# Fitting a nanobody to thioredoxin

The nanobody covers a patch of thioredoxin made largely of loops, where an exposed tryptophan and a proline lie near stretches of backbone open to hydrogen bonding. All structures and outcomes here are computed predictions, not measurements.

Target sequence: MSEDQQAYHVVCPHCQATNRVPAARLSAAPNCGKCSKPILTGTPHELNAQTVNKVIQKNDVLTIVDFWASWCQPCLMMAPEFKTAASQLPQVVFAKVQTDKYEQAAAPYNIRSLPTMVAFRNGKEVARQSGALPSNQIVQWVQSLKA

Starting nanobody: QVQLQESGGGLVQAGGSLTLSCAVSGLISSIRVSGWFRQAPGKEREFVAAISSSGRKTYYTDSVKGRFTISRDNAKNTVFLQMNSLKPEDTAVYYCAAARDTTSGGLYYLSYEIYWGQGTQVTVSS

A model of the two together, with the target as the first chain:
Amino acid sequence: MSEDQQAYHVVCPHCQATNRVPAARLSAAPNCGKCSKPILTGTPHELNAQTVNKVIQKNDVLTIVDFWASWCQPCLMMAPEFKTAASQLPQVVFAKVQTDKYEQAAAPYNIRSLPTMVAFRNGKEVARQSGALPSNQIVQWVQSLKA
Amino acid sequence: QVQLQESGGGLVQAGGSLTLSCAVSGLISSIRVSGWFRQAPGKEREFVAAISSSGRKTYYTDSVKGRFTISRDNAKNTVFLQMNSLKPEDTAVYYCAAARDTTSGGLYYLSYEIYWGQGTQVTVSS
Repeated sequence: MSEDQQAYHVVCPHCQATNRVPAARLSAAPNCGKCSKPILTGTPHELNAQTVNKVIQKNDVLTIVDFWASWCQPCLMMAPEFKTAASQLPQVVFAKVQTDKYEQAAAPYNIRSLPTMVAFRNGKEVARQSGALPSNQIVQWVQSLKA
Repeated sequence: QVQLQESGGGLVQAGGSLTLSCAVSGLISSIRVSGWFRQAPGKEREFVAAISSSGRKTYYTDSVKGRFTISRDNAKNTVFLQMNSLKPEDTAVYYCAAARDTTSGGLYYLSYEIYWGQGTQVTVSS
């Protein structure tokens, strides 16, 4: 009942405007109210030093951030699995931070191993998962966070 | 579990060269990647260079490509950073780092745990 009436804040990956999206429309490929581009497309968004804090702090939809590096072979192996998981869960924001490009973007989150996925809800970390996972286990982990 | 000790830092004139060394000890058989990060005063730590345990793959941040060369001597468990054509912007504390494979099992569930040295100061004067 309350979930059907709830709206979520979602930062547009294209123009950074904060959108209100009704819960019932999270999986319906909503468009940004400012730039008209789709905002929940089932693909991971790359974050940089200027965007990462806004997305994490302003999104109150479940947001999964993959912290990775180009020199990290398990990170590279997980990348297609993370993309596949994102396509199966369009109501969840999937994002990536490349730590060897954007060190200051990762510093507040105390990333001690790679890859690490961190889950955020309402601007707060709610879980994290270290190590590369196949897509079905990423999906299972993300779905467990709805409970 | 993994200990890292940097050496070779110091004061050098712009355009000069310096070689950093990092002695790696402890649980070294599971190290997959070693490298260097740096932190200038008031800035976040940034990646500089990395090398695979085999020595066959190297990685560099854009600002050091063509000027810095990472290498390793596996017999001595030592990683080197040759820094040429140094600029004042290269002034920082340089940290050696190693990524250790800490997850058993197949190709999935692997994670790299990062270990850090204490750092060595490099100062490039104009």

Numbering is sequential along each chain rather than following an antibody scheme. At the start, binder Val33, Phe47, Ala50, Tyr59, Tyr112 and Ile114 surround target Trp71, while the CDR3 loop forms backbone hydrogen bonds with target Arg112, Leu114 and Ala132. Each design mutates the best nanobody so far, the incumbent.

## 1. Y59F/L107W

Is predicted binding preserved in the Y59F/L107W variant?

Result: Yes, essentially preserved. In CDR2, Phe59 keeps tyrosine's ring against target Trp71 but loses the contact with target Ser70, suggesting that the hydroxyl is dispensable. Neither leucine nor tryptophan at CDR3 position 107 makes lasting contact. The incumbent stays.

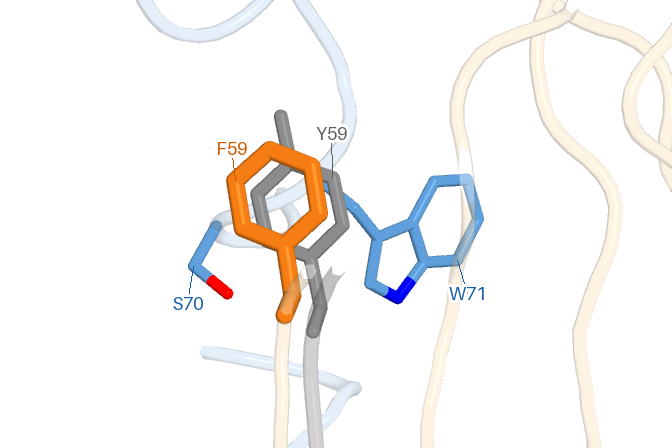
Y59F beside target Ser70 and Trp71, with the old side chain gray, the new one orange and target residues blue. Throughout, dashed lines are the polar contacts of just the one model drawn; the text counts only contacts that most of the models share.

## 2. Y59E/Y108I

Is Y59E/Y108I harmful or helpful to the modelled complex?

Result: Very harmful, and the pair is dropped. Binder Tyr59 rests against target Ser70 and Trp71, and CDR3 Tyr108 against target Pro134, whereas the variant cannot be reliably placed. Glutamate may be a poor substitute for a ring beside tryptophan, though either mutation could be responsible.

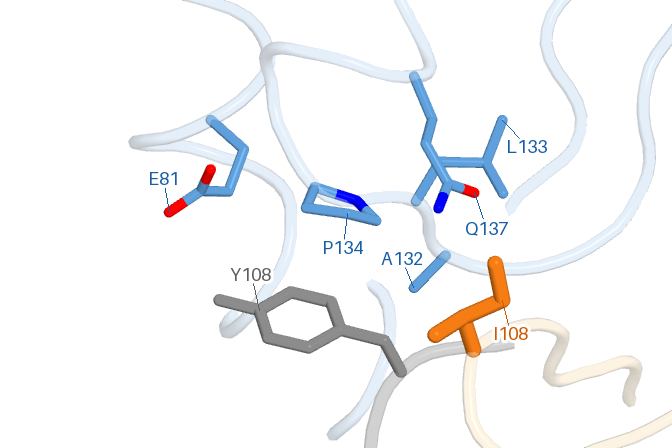
Y108I with target Leu133, Pro134 and Gln137.

## 3. Y59E/Y109G

Does Y59E/Y109G show enhanced predicted affinity over the incumbent?

Result: No, greatly diminished. In the incumbent, CDR3 Tyr109 touches target Leu133, hydrogen-bonds to target Gln137 and pairs its backbone with target Ala132. The variant has no dependable binding geometry. Glycine could loosen the loop, but Y59E, shared with the previous design, is also suspect.

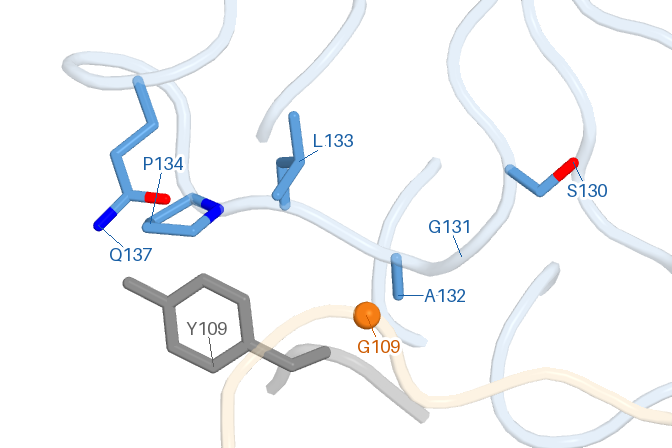
Y109G with target Ala132, Leu133 and Gln137.

## 4. Y109F/I114P

Is binding expected to survive Y109F/I114P?

Result: No, it is sharply reduced, and no convincing complex emerges. Binder Ile114 lies against target Trp71 and bonds to the backbone of target Arg112. Proline lacks an amide hydrogen and constrains the chain, so it may disrupt that pairing. The cost of removing binder Tyr109's hydroxyl cannot be separated out.

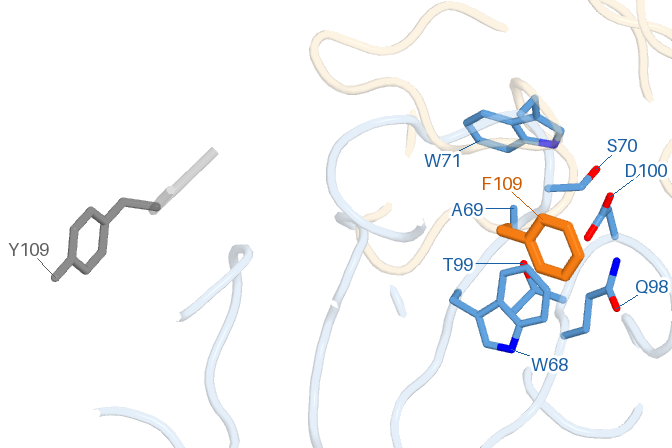
Y109F laid onto the incumbent's pose, with target Trp68, Trp71 and Asp100.

## 5. Y109S/Y112F

Does Y109S/Y112F hurt or help the predicted complex?

Result: It hurts badly, leaving the nanobody's placement uncertain. In the incumbent, CDR3 Tyr112 nestles among target Trp71, Cys72 and Pro74 and bonds to the backbone of target Leu114. Phenylalanine removes only its hydroxyl, while serine removes the ring at binder position 109. Either loss might matter.

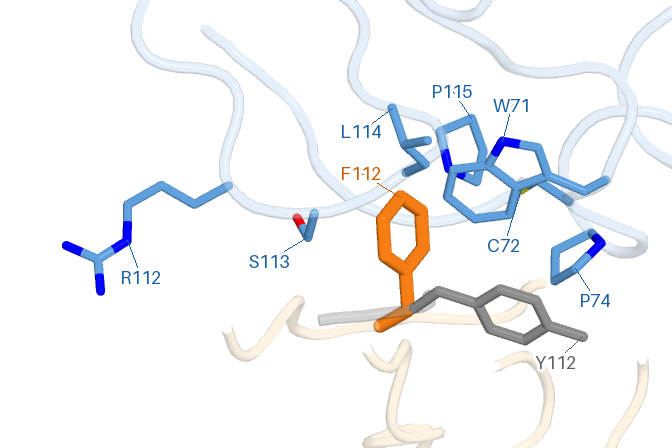
Y112F overlaid on the incumbent's pose, with target Trp71, Cys72 and Pro74.

## 6. A50D/Y112V

Is A50D/Y112V predicted to bind more tightly than the incumbent?

Result: No, far more weakly. Binder Ala50, in CDR2, and Tyr112 both touch target Trp71, and the variant finds no clear fit. Aspartate would bring charge into a nonpolar cluster, and valine cannot fill a tyrosine's space, so both are plausible causes.

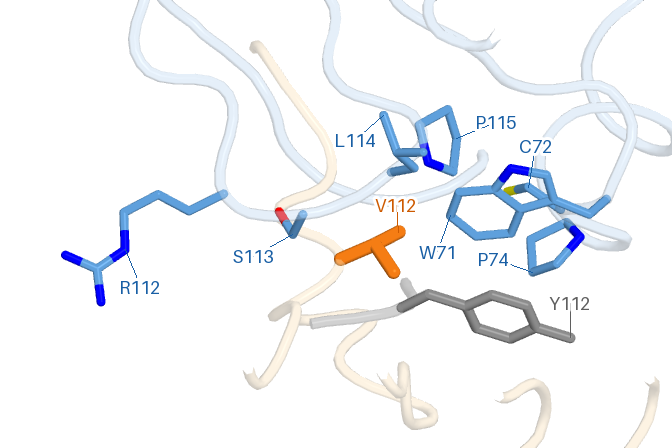
Y112V superimposed on the incumbent's pose, with target Trp71, Pro74 and Leu114.

## 7. Y59V/I114V

Does Y59V/I114V retain predicted binding?

Result: No, it falls steeply, with no trustworthy docking arrangement. Binder Tyr59 and Ile114 both lean on target Trp71, and valine shortens each. Hydrophobic character alone may be insufficient when side chains lack the reach to cover that ring.

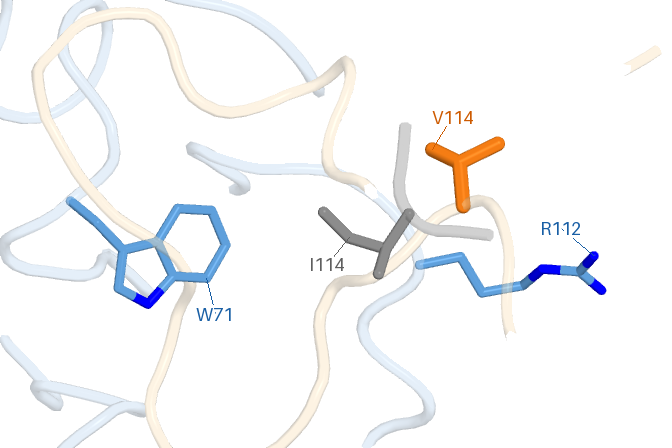
I114V laid onto the incumbent's pose, with target Trp71 and Arg112.

## 8. Y109F/Y112F

Is Y109F/Y112F harmful or helpful to the computed complex?

Result: Very harmful. Both binder rings remain, yet removing their hydroxyls leaves the interface unresolved. Position 109 may lose its hydrogen bond to target Gln137. Position 112 bonds to target Leu114 through backbone, so its contacts do not explain a need for the hydroxyl. The starting nanobody remains the incumbent.

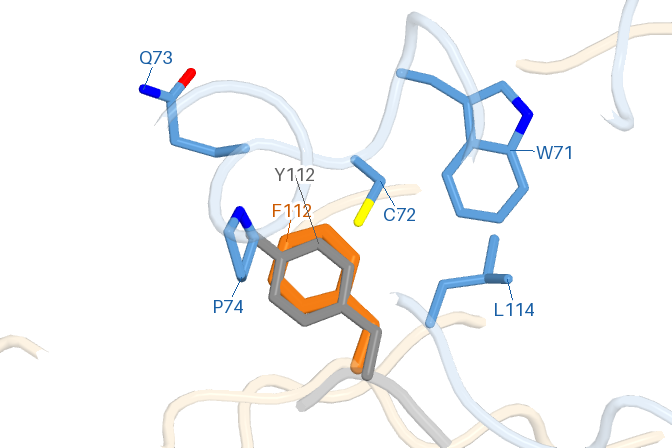
Y112F with target Trp71, Cys72, Pro74 and Leu114.

## 9. G106Q/I114L

Does G106Q/I114L enhance predicted affinity over the incumbent?

Result: Yes, it is enhanced, and both mutations carry forward. Binder Leu114 keeps isoleucine's contact with target Trp71 and its backbone bond to target Arg112. CDR3 position 106 has no persistent contact before or after. Leucine may fit better, or replacing glycine may steady the loop, but the contacts do not explain the gain.

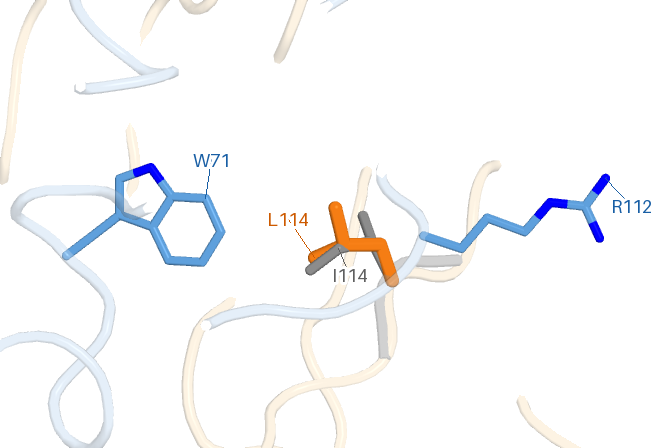
I114L with target Trp71 and Arg112.

## 10. D101E/Y109A

Is predicted binding preserved in the D101E/Y109A variant?

Result: Preserved and greatly improved, making this the incumbent. Binder Tyr109's packing against target Leu133 and backbone bond to target Ala132 give way to Ala109 sitting against target Gly131. Binder Leu107 now meets Leu133 instead, suggesting that the smaller residue lets the loop resettle. CDR3 position 101 makes no steady contact as either acid, but could contribute indirectly.

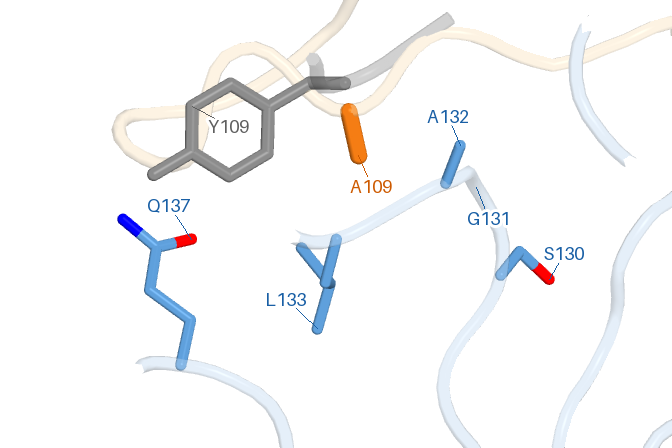
Y109A with target Gly131, Ala132 and Leu133.

## 11. L110K/E113H

Is L110K/E113H harmful or helpful to the modelled complex?

Result: Neither; it is roughly neutral, and the incumbent stays. In CDR3, Lys110 retains leucine's contact with target Pro74 and backbone bond to target Ala132, perhaps because lysine's hydrocarbon stem can stand in for leucine. Binder position 113 only grazes target Arg112 and Ser113, whether glutamate or histidine.

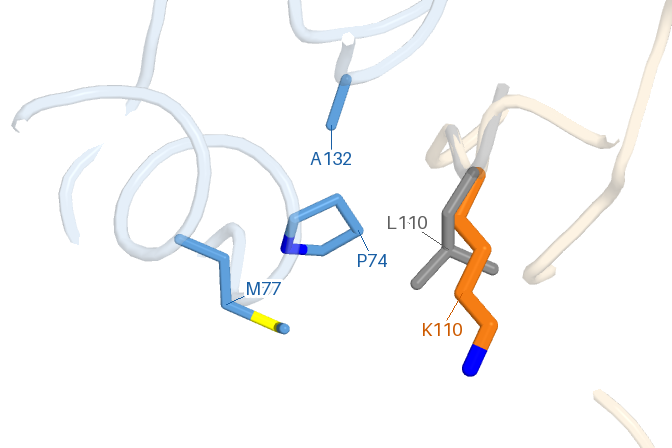
L110K with target Pro74, Met77 and Ala132.

## 12. L110Y/Y112F

Does L110Y/Y112F show higher computed affinity than the incumbent?

Result: No, much lower. Binder Leu110 and Tyr112 both rest on target Pro74, but the variant has no reliable placement. A ring at 110 may crowd that spot. However, every design containing Y112F has fared badly, which casts suspicion on the missing hydroxyl without isolating it.

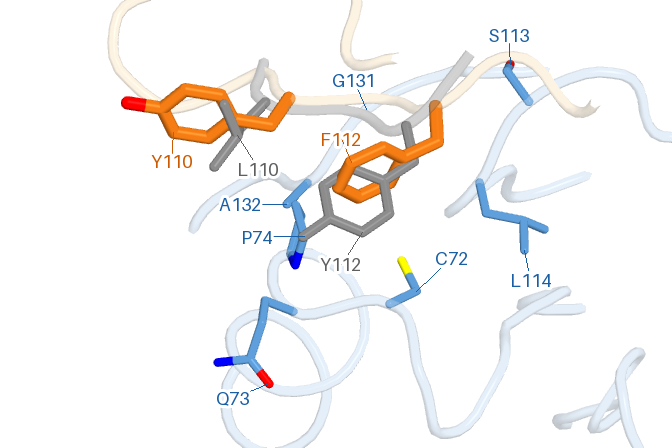
L110Y/Y112F with target Cys72, Pro74, Leu114 and Ala132.

## 13. Y59L/L107R

Does predicted binding hold up with Y59L/L107R?

Result: No, it is reduced, and neither mutation is kept. Where binder Tyr59 presses against target Trp71, Leu59 merely brushes it and target Ser70. Binder Arg107 still meets target Leu133, as leucine does. Lost aromatic packing seems the likelier cause, although the new charge may contribute.

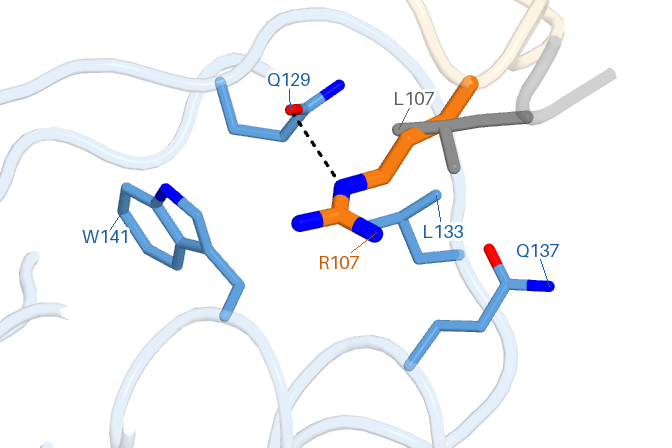
L107R with target Gln129, Leu133, Gln137 and Trp141.

## 14. K57N/L107Y

Does K57N/L107Y hurt or help the predicted complex?

Result: It helps, and becomes the incumbent. Binder Tyr107 keeps leucine's contact with target Leu133 and also reaches target Gln137, so the broader ring plausibly covers this patch better. CDR2 position 57 has no lasting contact as lysine or asparagine, though removing its charge could matter too.

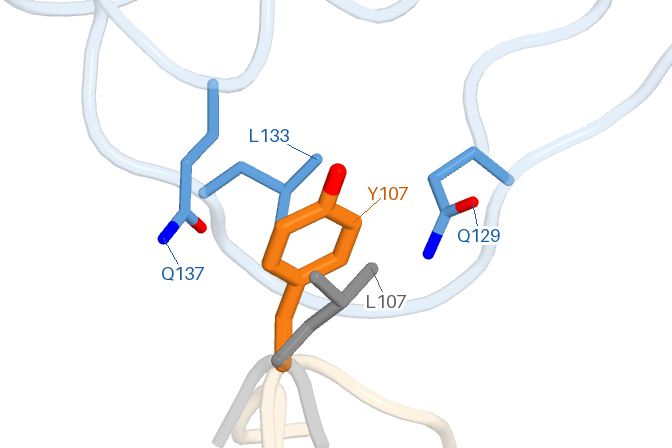
L107Y with target Gln129, Leu133 and Gln137.

## 15. A50H/L114G

Does A50H/L114G show enhanced predicted affinity over the incumbent?

Result: No, greatly diminished, and no well-defined complex forms in the prediction. Binder Ala50 and Leu114 both border target Trp71. Histidine probably crowds the space alanine occupies, while glycine removes leucine's packing and may loosen the backbone paired with target Arg112.

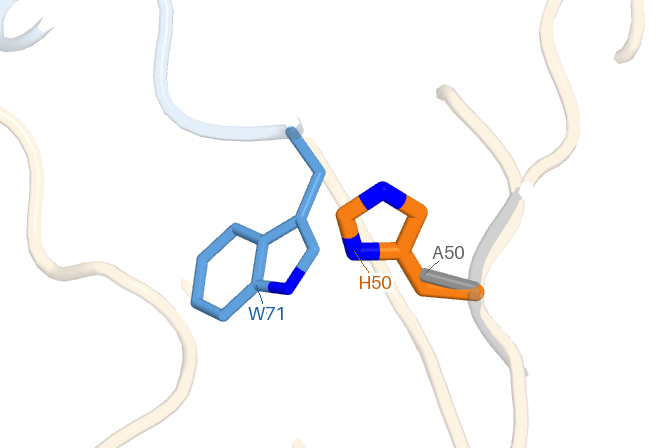
A50H overlaid on the incumbent's pose, with target Trp71.

## What this target wants from a binder

The best overall is design 14, which carries K57N/D101E/G106Q/L107Y/Y109A/I114L. It is predicted to bind far better than the start, with a confidently modelled interface.

Final nanobody: QVQLQESGGGLVQAGGSLTLSCAVSGLISSIRVSGWFRQAPGKEREFVAAISSSGRNTYYTDSVKGRFTISRDNAKNTVFLQMNSLKPEDTAVYYCAAARETTSGQYYALSYELYWGQGTQVTVSS

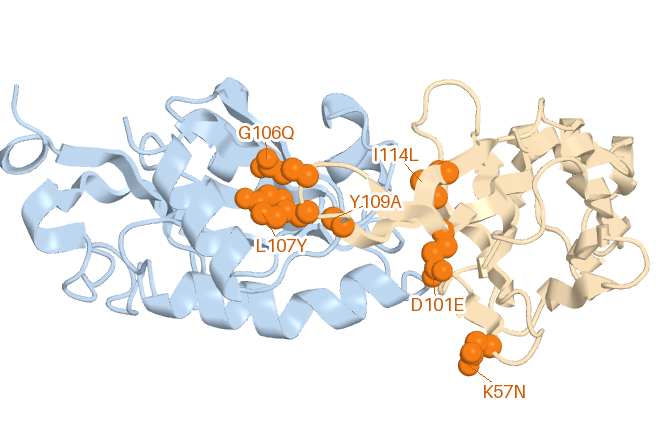
The final complex, with the target pale blue, the binder pale orange and side chains that differ from the start as orange spheres.

The predictions favor a nonpolar enclosure for target Trp71, built from binder Val33 and Phe47, a small Ala50, an aromatic ring at 59, Tyr112 and Leu114. Binder positions 110, 112 and 114 pair their backbones with target Ala132, Leu114 and Arg112, respectively, and position 110 accepts leucine or lysine against target Pro74.

Nearby, they favor a small binder Ala109 against target Gly131, with binder Tyr107 covering target Leu133 and Gln137. Framework Phe37, Glu44, Glu46 and Phe47 lie along target Asp100, Glu103, Gln104 and Ala107, though no design tests them.

The predictions argue against charge or bulk at binder position 50, losing the ring at 59, replacing Tyr112, and proline or glycine at 114. Because every mutation comes with a partner, each of these preferences remains an inference.